Side-chain replacements in an antibody Fv modelled against a PqqD family protein

The target was a bacterial PqqD family protein of the HPr-rel-A system. The site addressed by the binder, an antibody Fv, comprised a strand, the loop following it, two helical segments and the C-terminal residue.

Target sequence: MDNNQSKQGQSVALPKADVLMRLALSDSGFVFDPVTGNSFTVNGSGLAILRRLQQQGSDLAGTVASLCEEFDVEAMAAERDVIEFANLLRNAFK

Starting Fv: VH: QVQLQESGPGLVKPSQTLSLTCSFSGFSLSTSHMGVGWIRQPSGKGLEWLAYIQSFGFHNYNPSLKSRLTISKDTSKNQVSLKITSVTAADTAVYFCARLYDGYFDYWGQGTLVTVSS VL: DIQMTQSTSSLSASVGDRVTITCRASQRIDNYLAWYQQKPGKAVKLLIYYASSLHSGVPSRFSGSGSGTDYTLTISSLQQEDFATYFCQQWLNTHLTFGQGTKLEIK

Co-folded model of the target and the binder:
Amino acid sequence: MDNNQSKQGQSVALPKADVLMRLALSDSGFVFDPVTGNSFTVNGSGLAILRRLQQQGSDLAGTVASLCEEFDVEAMAAERDVIEFANLLRNAFK
Amino acid sequence: QVQLQESGPGLVKPSQTLSLTCSFSGFSLSTSHMGVGWIRQPSGKGLEWLAYIQSFGFHNYNPSLKSRLTISKDTSKNQVSLKITSVTAADTAVYFCARLYDGYFDYWGQGTLVTVSS
Amino acid sequence: DIQMTQSTSSLSASVGDRVTITCRASQRIDNYLAWYQQKPGKAVKLLIYYASSLHSGVPSRFSGSGSGTDYTLTISSLQQEDFATYFCQQWLNTHLTFGQGTKLEIK
């Protein structure tokens, strides 16, 4: 089995750090991308994930660790949520 | 099998708030690929997208109506709600809910007519 | 916002005809386009997604094509049940827009 595919799949699943860093986030969950002019709104859990993705430079392990540290969540559930949220972001920023 | 059904008041007076509920089965809003959107159609007119909501409360509104719209979900009940404030006769339409996948609507409800009249 | 234009609002045809319905976007939408069929009293049906992919259960006489700003829906041999209104819809960004619709009527 090619073990390198798991690392490549993980890095492809998350948005690039420069895309995340340009986003303007509000405490209400409003998100604005000044490059595309697109906006959307997320709830508290989406905002928490998005902020940790920004803080961790779009690093999956670091984002999951940060979420687990602040919230009473299981690491595998947090990882699934981060990956699923990243999929929403990719559809928003085609 | 995927099913969606709209329910609404039928008749609403001008200036009131229109509340609609979409009840669905055969899928869950707990995954990032699935959402529910609202589309309306005035008699003899085209389709107008109003709003959608997905997992993580990810949602957006038609920018021309954004100030009057509120979309919300109750994941445990498989329901999505839409409120439209300060209605006028221009809001008279058939209202559809539909399952959103990526950005297109693969399954639709049959629609519910809402009439705004004194 | 991206405007979607269906220049033909109504179209008359006979059973067996080849029918083409067009849709133009105000900017490139990179195949983020769907086609829908609506009949009175019936739920709206998805026909085509990603400009050319046929939705499950849709007859093979339906096809979609186009790129950039210009897209078409083709019905290769029109059937009685195909008389309906057809809408295109884009989802390049987070603000979804529909074309005005093209009503296909019996000649």

Structures and outcomes alike were computed: each verdict rested on a predicted interface, not an assay. Binder residues carry H: or L: for the heavy or light chain, target residues have no prefix, and numbering is sequential along each chain. Each step was compared with the parent, the best design up to that point.

In the starting model, CDR-H2 supplied much of the interface. H:F56 lay against the helices, H:F58 bridged the strand region and L88, and H:Q54 also rested on L88. H:H59 and H:N60 formed hydrogen bonds to the strand backbone, while H:S32 of CDR-H1 met E84 and L88. From the light chain, L:Y32 and L:W91 engaged K94, and L:T94 reached S39 and A92.

In the first step, the predicted affinity of the H:F58Y variant sank far below that of the parent. The phenylalanine had packed against F40, V42 and L88, whereas the tyrosine variant could not be placed with confidence. The added hydroxyl may have found neither room nor a hydrogen-bond partner among these nonpolar side chains.

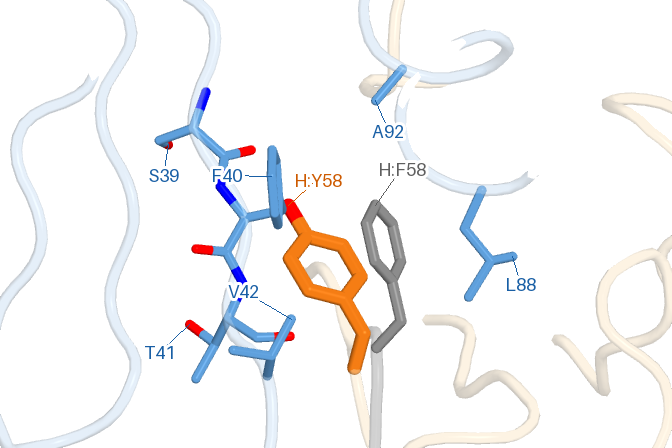
H:F58Y laid onto the parent's pose, with the old side chain in gray, the new one in orange and target residues including F40, V42 and L88 in blue. Dashes in these pictures mark polar contacts in a single prediction; the description keeps to bonds found in a majority of the models.

H:H59I likely made a far poorer binder than the parent. The histidine had paired its backbone with that of T41 and packed against the same residue. Isoleucine generally suits strands, but no reliable pose emerged, suggesting that a branched aliphatic group was a poor substitute for the flat, polar ring.

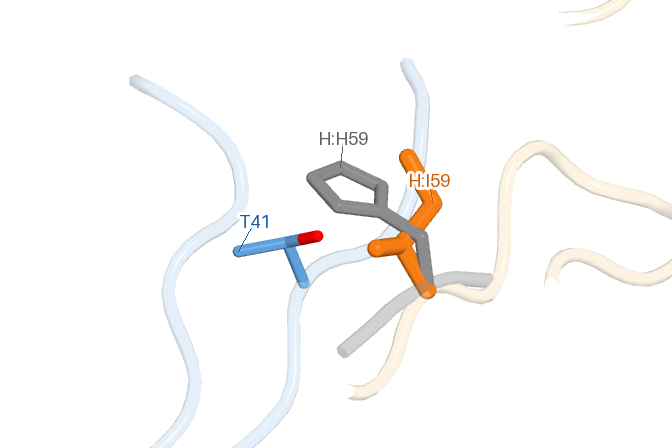
H:H59I beside target residue T41.

When H:G57K was assessed, the binder was predicted to underperform the parent by a wide margin. This CDR-H2 glycine had only grazed T41, V42 and N43. A long, positively charged side chain may have been unsuitable so close to the target's loop, although the modelled complex was too uncertain to show why.

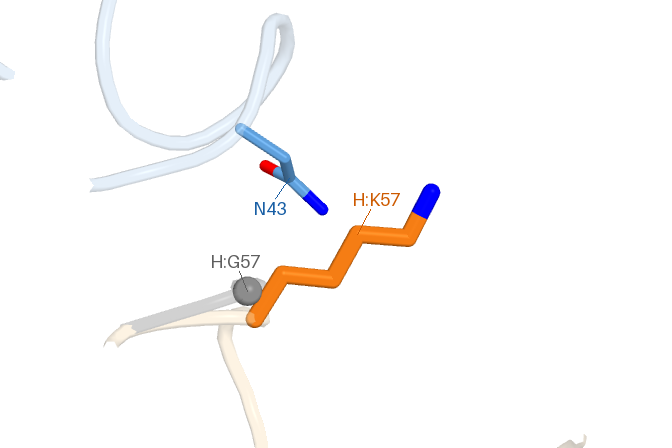
H:G57K laid onto the parent's pose, near target residue N43.

Introducing H:F58D severely impaired predicted binding. No dependable pose remained to compare with the ring's contacts on F40, V42 and L88. Aspartate is short and costly to strip of water, so it presumably could not cover this hydrophobic patch.

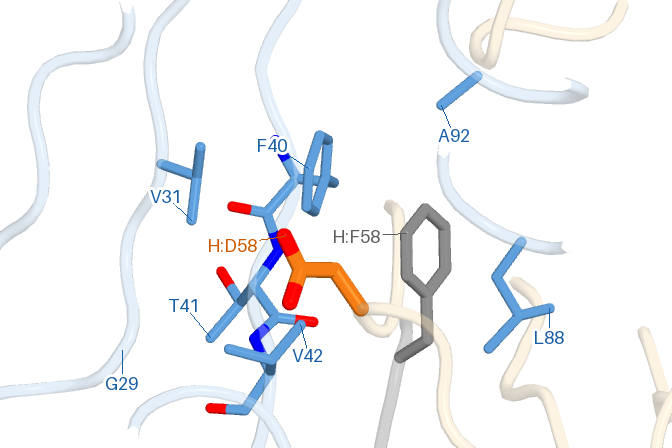
H:F58D on the parent's pose, among target residues including F40, V42, L88 and A92.

The prediction for H:F56Y placed it below the parent. The phenylalanine had contacted G46, I49, D81, E84, F85 and L88, while its backbone bonded to N43. The variant's placement was uncertain, but a surface closely fitted to a phenyl ring might accommodate an extra hydroxyl poorly.

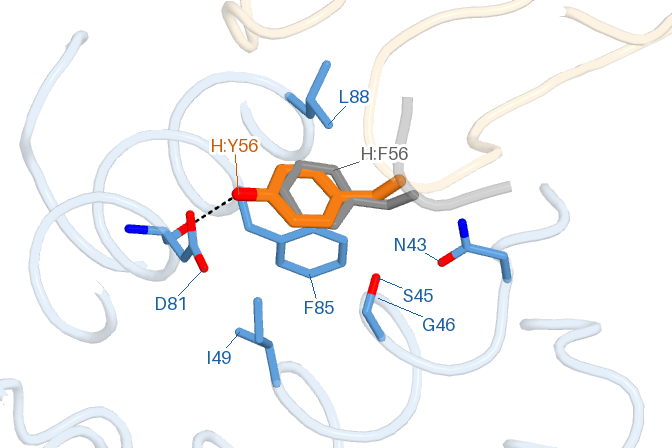
H:F56Y with target residues including N43, G46, I49, D81 and F85.

The computed affinity of the H:F56R variant fell far below the parent's. The ring's seat between the helices gave way to no trustworthy arrangement. Although D81 and E84 offered negative charge nearby, the position apparently depended more on nonpolar packing against I49 and F85.

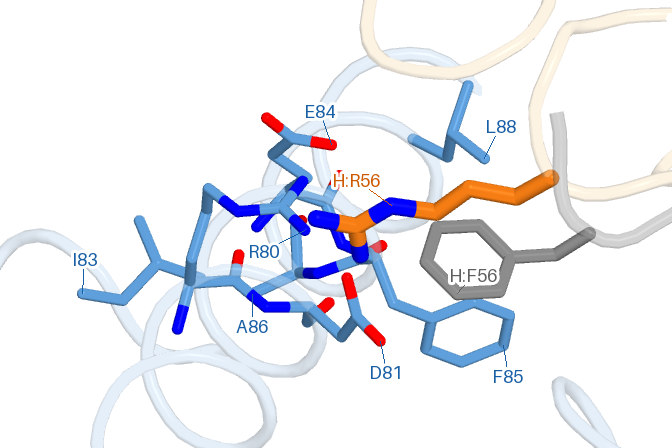
H:F56R on the parent's pose, with target residues including D81, E84, F85 and L88.

H:G103N, in CDR-H3, likely gave a better binder than the parent. The glycine had made no consistent contact, whereas the asparagine lightly touched N91 and K94, and L:W91 gained packing against K94. The benefit may thus have been partly indirect, through a closer fit around the target's C-terminus. This variant became the parent.

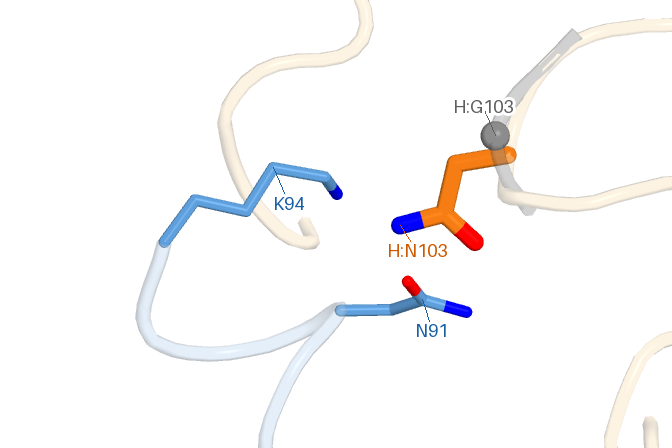
H:G103N near target residues N91 and K94, with the earlier binder laid onto the variant's pose.

On assessment, H:F56I was expected to underperform the new parent greatly. Here the phenylalanine touched S45 as well as its earlier helical partners, while the isoleucine variant had no well-defined pose. Hydrophobicity alone seemed insufficient, and the milder loss with tyrosine pointed to a need for the reach and flat face of a ring.

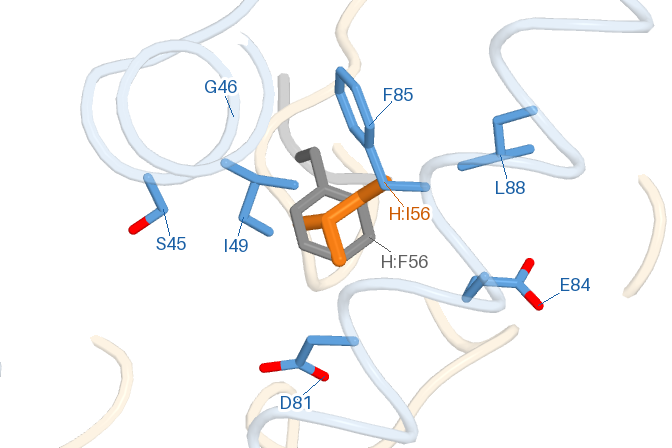
H:F56I among target residues including S45, G46, I49, F85 and L88.

Introduced together, H:S55W and H:H59Y strongly weakened modelled binding. The serine had just brushed L88, and the histidine had lain along T41. Two larger rings may have crowded CDR-H2, but the complex was not reliably predicted, and the loss could not be assigned to either replacement.

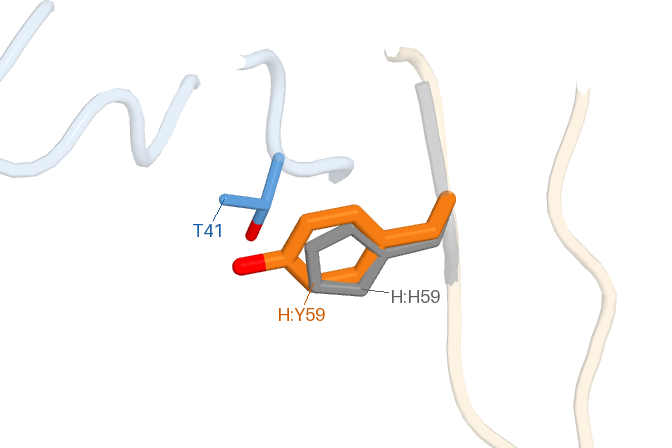
H:H59Y on the parent's pose, beside target residue T41.

Computation ranked the pair H:H33D and H:D102S far below the parent. H:H33 in CDR-H1 had made only glancing contact with N87, while H:D102 in CDR-H3 had formed a hydrogen bond to N91. The variant could not be positioned reliably. Loss of that bond was one plausible cause, but it could not be separated from the new charge in CDR-H1.

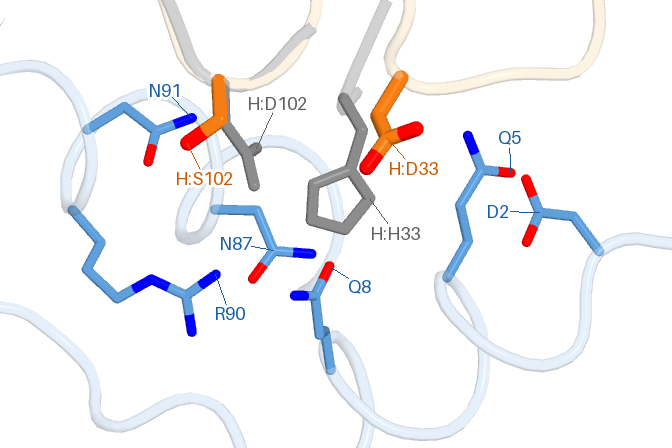
H:H33D and H:D102S on the parent's pose, with target residues including N87, R90 and N91.

With H:H33G and H:Q54Y, predicted affinity dropped far beneath the parent's. The histidine had skimmed N87 and the glutamine had rested on L88, and no credible pose showed what replaced these contacts. A more flexible CDR-H1, excess bulk against the helix, or both could have been responsible.

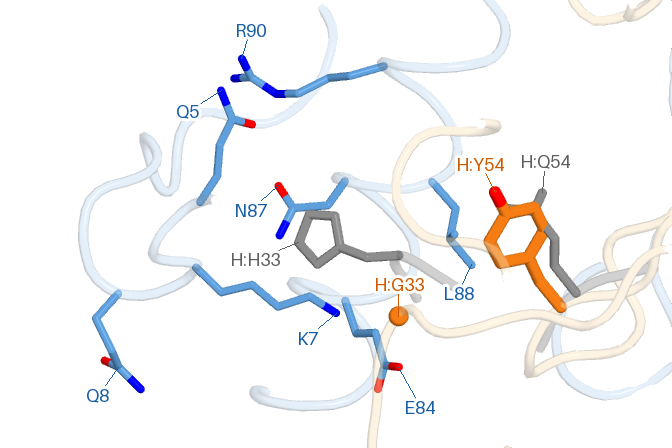
H:H33G and H:Q54Y with target residues including E84, N87 and L88.

H:H59I, repeated in the parent carrying H:G103N, was again likely a much poorer binder. This time the model was interpretable: isoleucine kept the backbone hydrogen bond to T41 but no longer packed against it. H:S32 also lost its packing on L88, and L:T94 its bond to the S39 backbone. The histidine therefore appeared to help seat the Fv beyond its own contact.

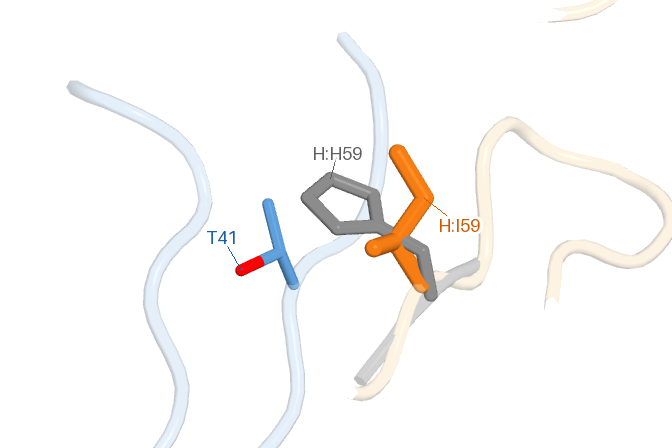
H:H59I and the neighbouring target residue T41.

Assessment of L:H95P, in CDR-L3, predicted a binder that fell far short of the parent. The histidine had scarcely met S39, so lost contact hardly explained the result, and the variant's pose was unresolved. Proline restricts the backbone and may have distorted the loop carrying L:W91 and L:T94.

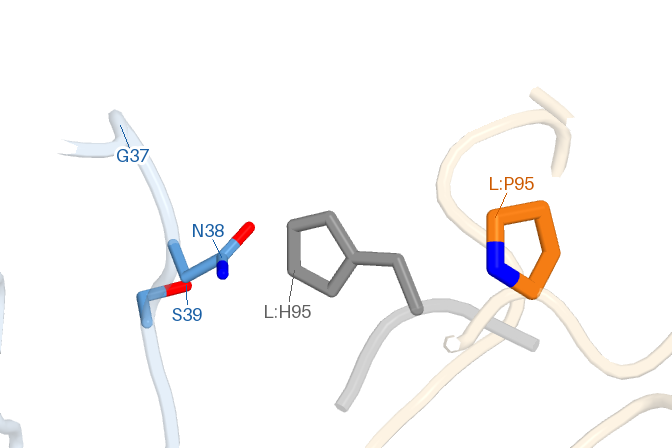
L:H95P near target residues G37, N38 and S39.

Once introduced, H:F58L sharply reduced predicted binding. Leucine preserved the nonpolar character of the residue that had covered F40, V42 and L88, yet yielded no convincing complex. Taken with tyrosine and aspartate, it suggested that this patch required both the shape and the nonpolarity of phenylalanine.

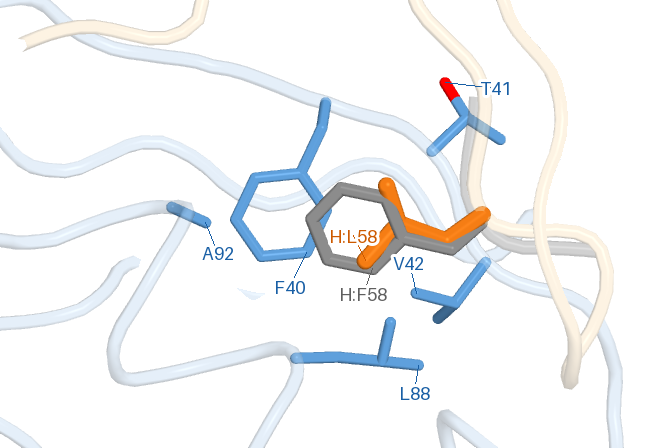
H:F58L with target residues F40, T41, V42, L88 and A92.

The calculation for H:H59Q put it below the parent. Glutamine retained both the backbone bond and the packing with T41, but L:T94 lost its bond to S39. The retained packing may explain why this polar side chain cost less than isoleucine while still not matching histidine.

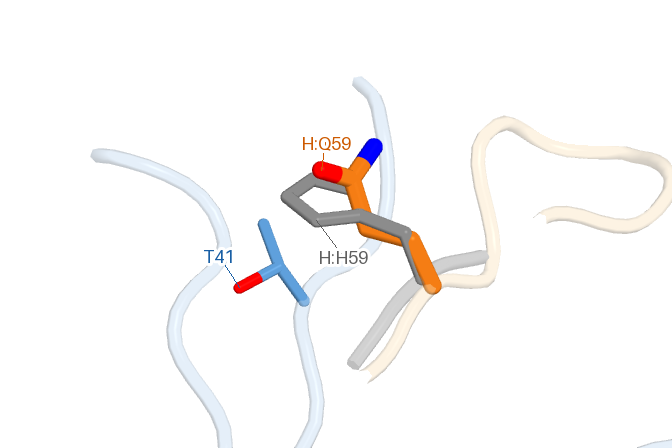
H:H59Q beside target residue T41.

The predicted affinity of the variant combining H:N60S and L:H95G rose above the parent's. Serine only brushed S39, where asparagine had bonded to the backbone, and glycine gave up the histidine's faint contact with that residue. These contacts did not explain the gain. Smaller residues may have eased crowding near the strand, with glycine allowing a loop shape that proline had not, but neither replacement was tested alone. Both were carried forward.

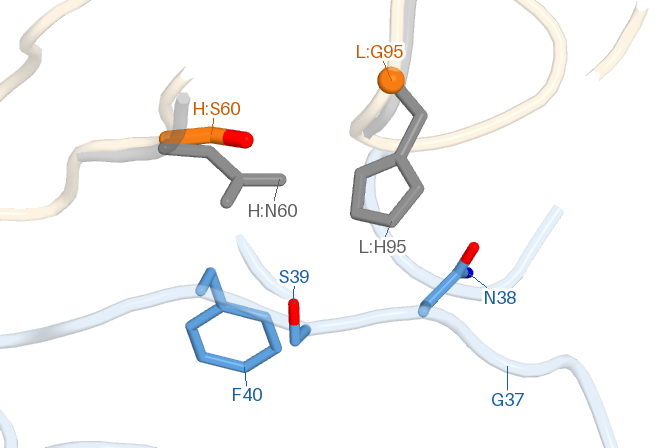
H:N60S and L:H95G with target residues G37, N38, S39 and F40.

H:G57D likely produced a far better binder than that parent, and it was retained. Where glycine had merely grazed T41, V42 and N43, aspartate packed against N43. A short, acidic side chain may have suited this polar spot as the long, basic lysine had not, although the two were tested in different parents and no salt bridge appeared.

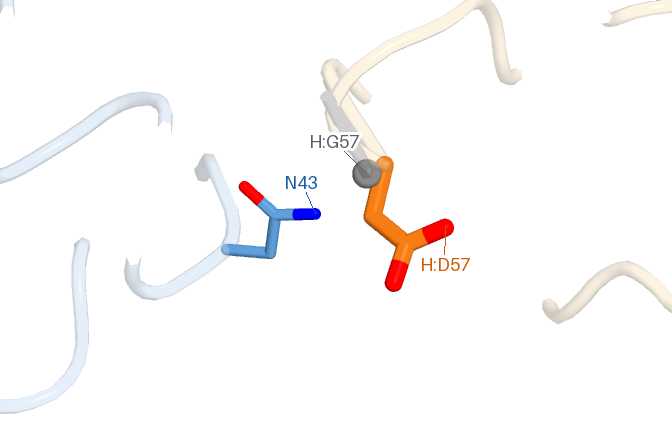
H:G57D beside target residue N43.

The best design overall carried H:G57D, H:N60S, H:G103N and L:H95G. Its interface was modelled with confidence, and it was predicted to bind far better than the starting Fv.

Final Fv: VH: QVQLQESGPGLVKPSQTLSLTCSFSGFSLSTSHMGVGWIRQPSGKGLEWLAYIQSFDFHSYNPSLKSRLTISKDTSKNQVSLKITSVTAADTAVYFCARLYDNYFDYWGQGTLVTVSS VL: DIQMTQSTSSLSASVGDRVTITCRASQRIDNYLAWYQQKPGKAVKLLIYYASSLHSGVPSRFSGSGSGTDYTLTISSLQQEDFATYFCQQWLNTGLTFGQGTKLEIK

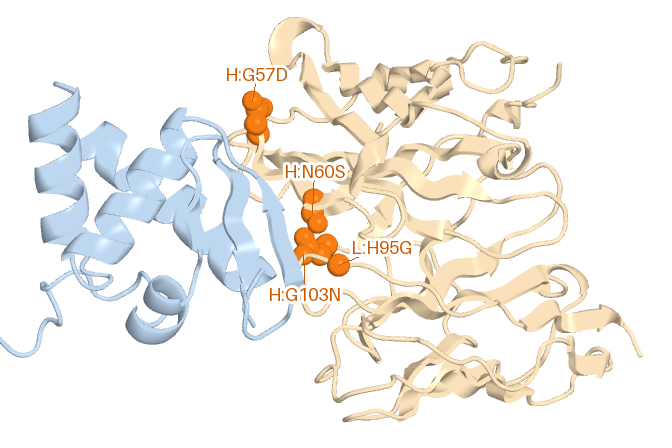
The final complex, with the target in pale blue, the binder in pale orange and the side chains that differ from the start as orange spheres.

Against this target, the predictions favored a CDR-H2 that presented two phenylalanines: H:F56 between the helices, against G46, I49 and F85, and H:F58 on F40, V42 and L88. Backbone hydrogen bonds to N43 and T41 accompanied this packing, with aspartate preferred at H:57 beside N43 and histidine at H:59 against T41. Around this core, H:S32 met E84, H:Q54 met L88 and H:D102 bonded to N91. L:Y32 and L:W91 held K94, while L:N93 and L:T94 lay along N38 to F40. Asparagine was favored over glycine at H:103, as were small residues at H:60 and L:95 when taken together.

The predictions disfavored hydroxylated, charged or aliphatic substitutes for either phenylalanine, along with lysine at H:57, isoleucine or glutamine at H:59, and proline at L:95. The paired replacements that added aromatic bulk to CDR-H2 or altered H:H33 and H:D102 also fared badly. Predicted binding was best when the aromatic core stayed intact and the surrounding positions were adjusted with small or polar residues.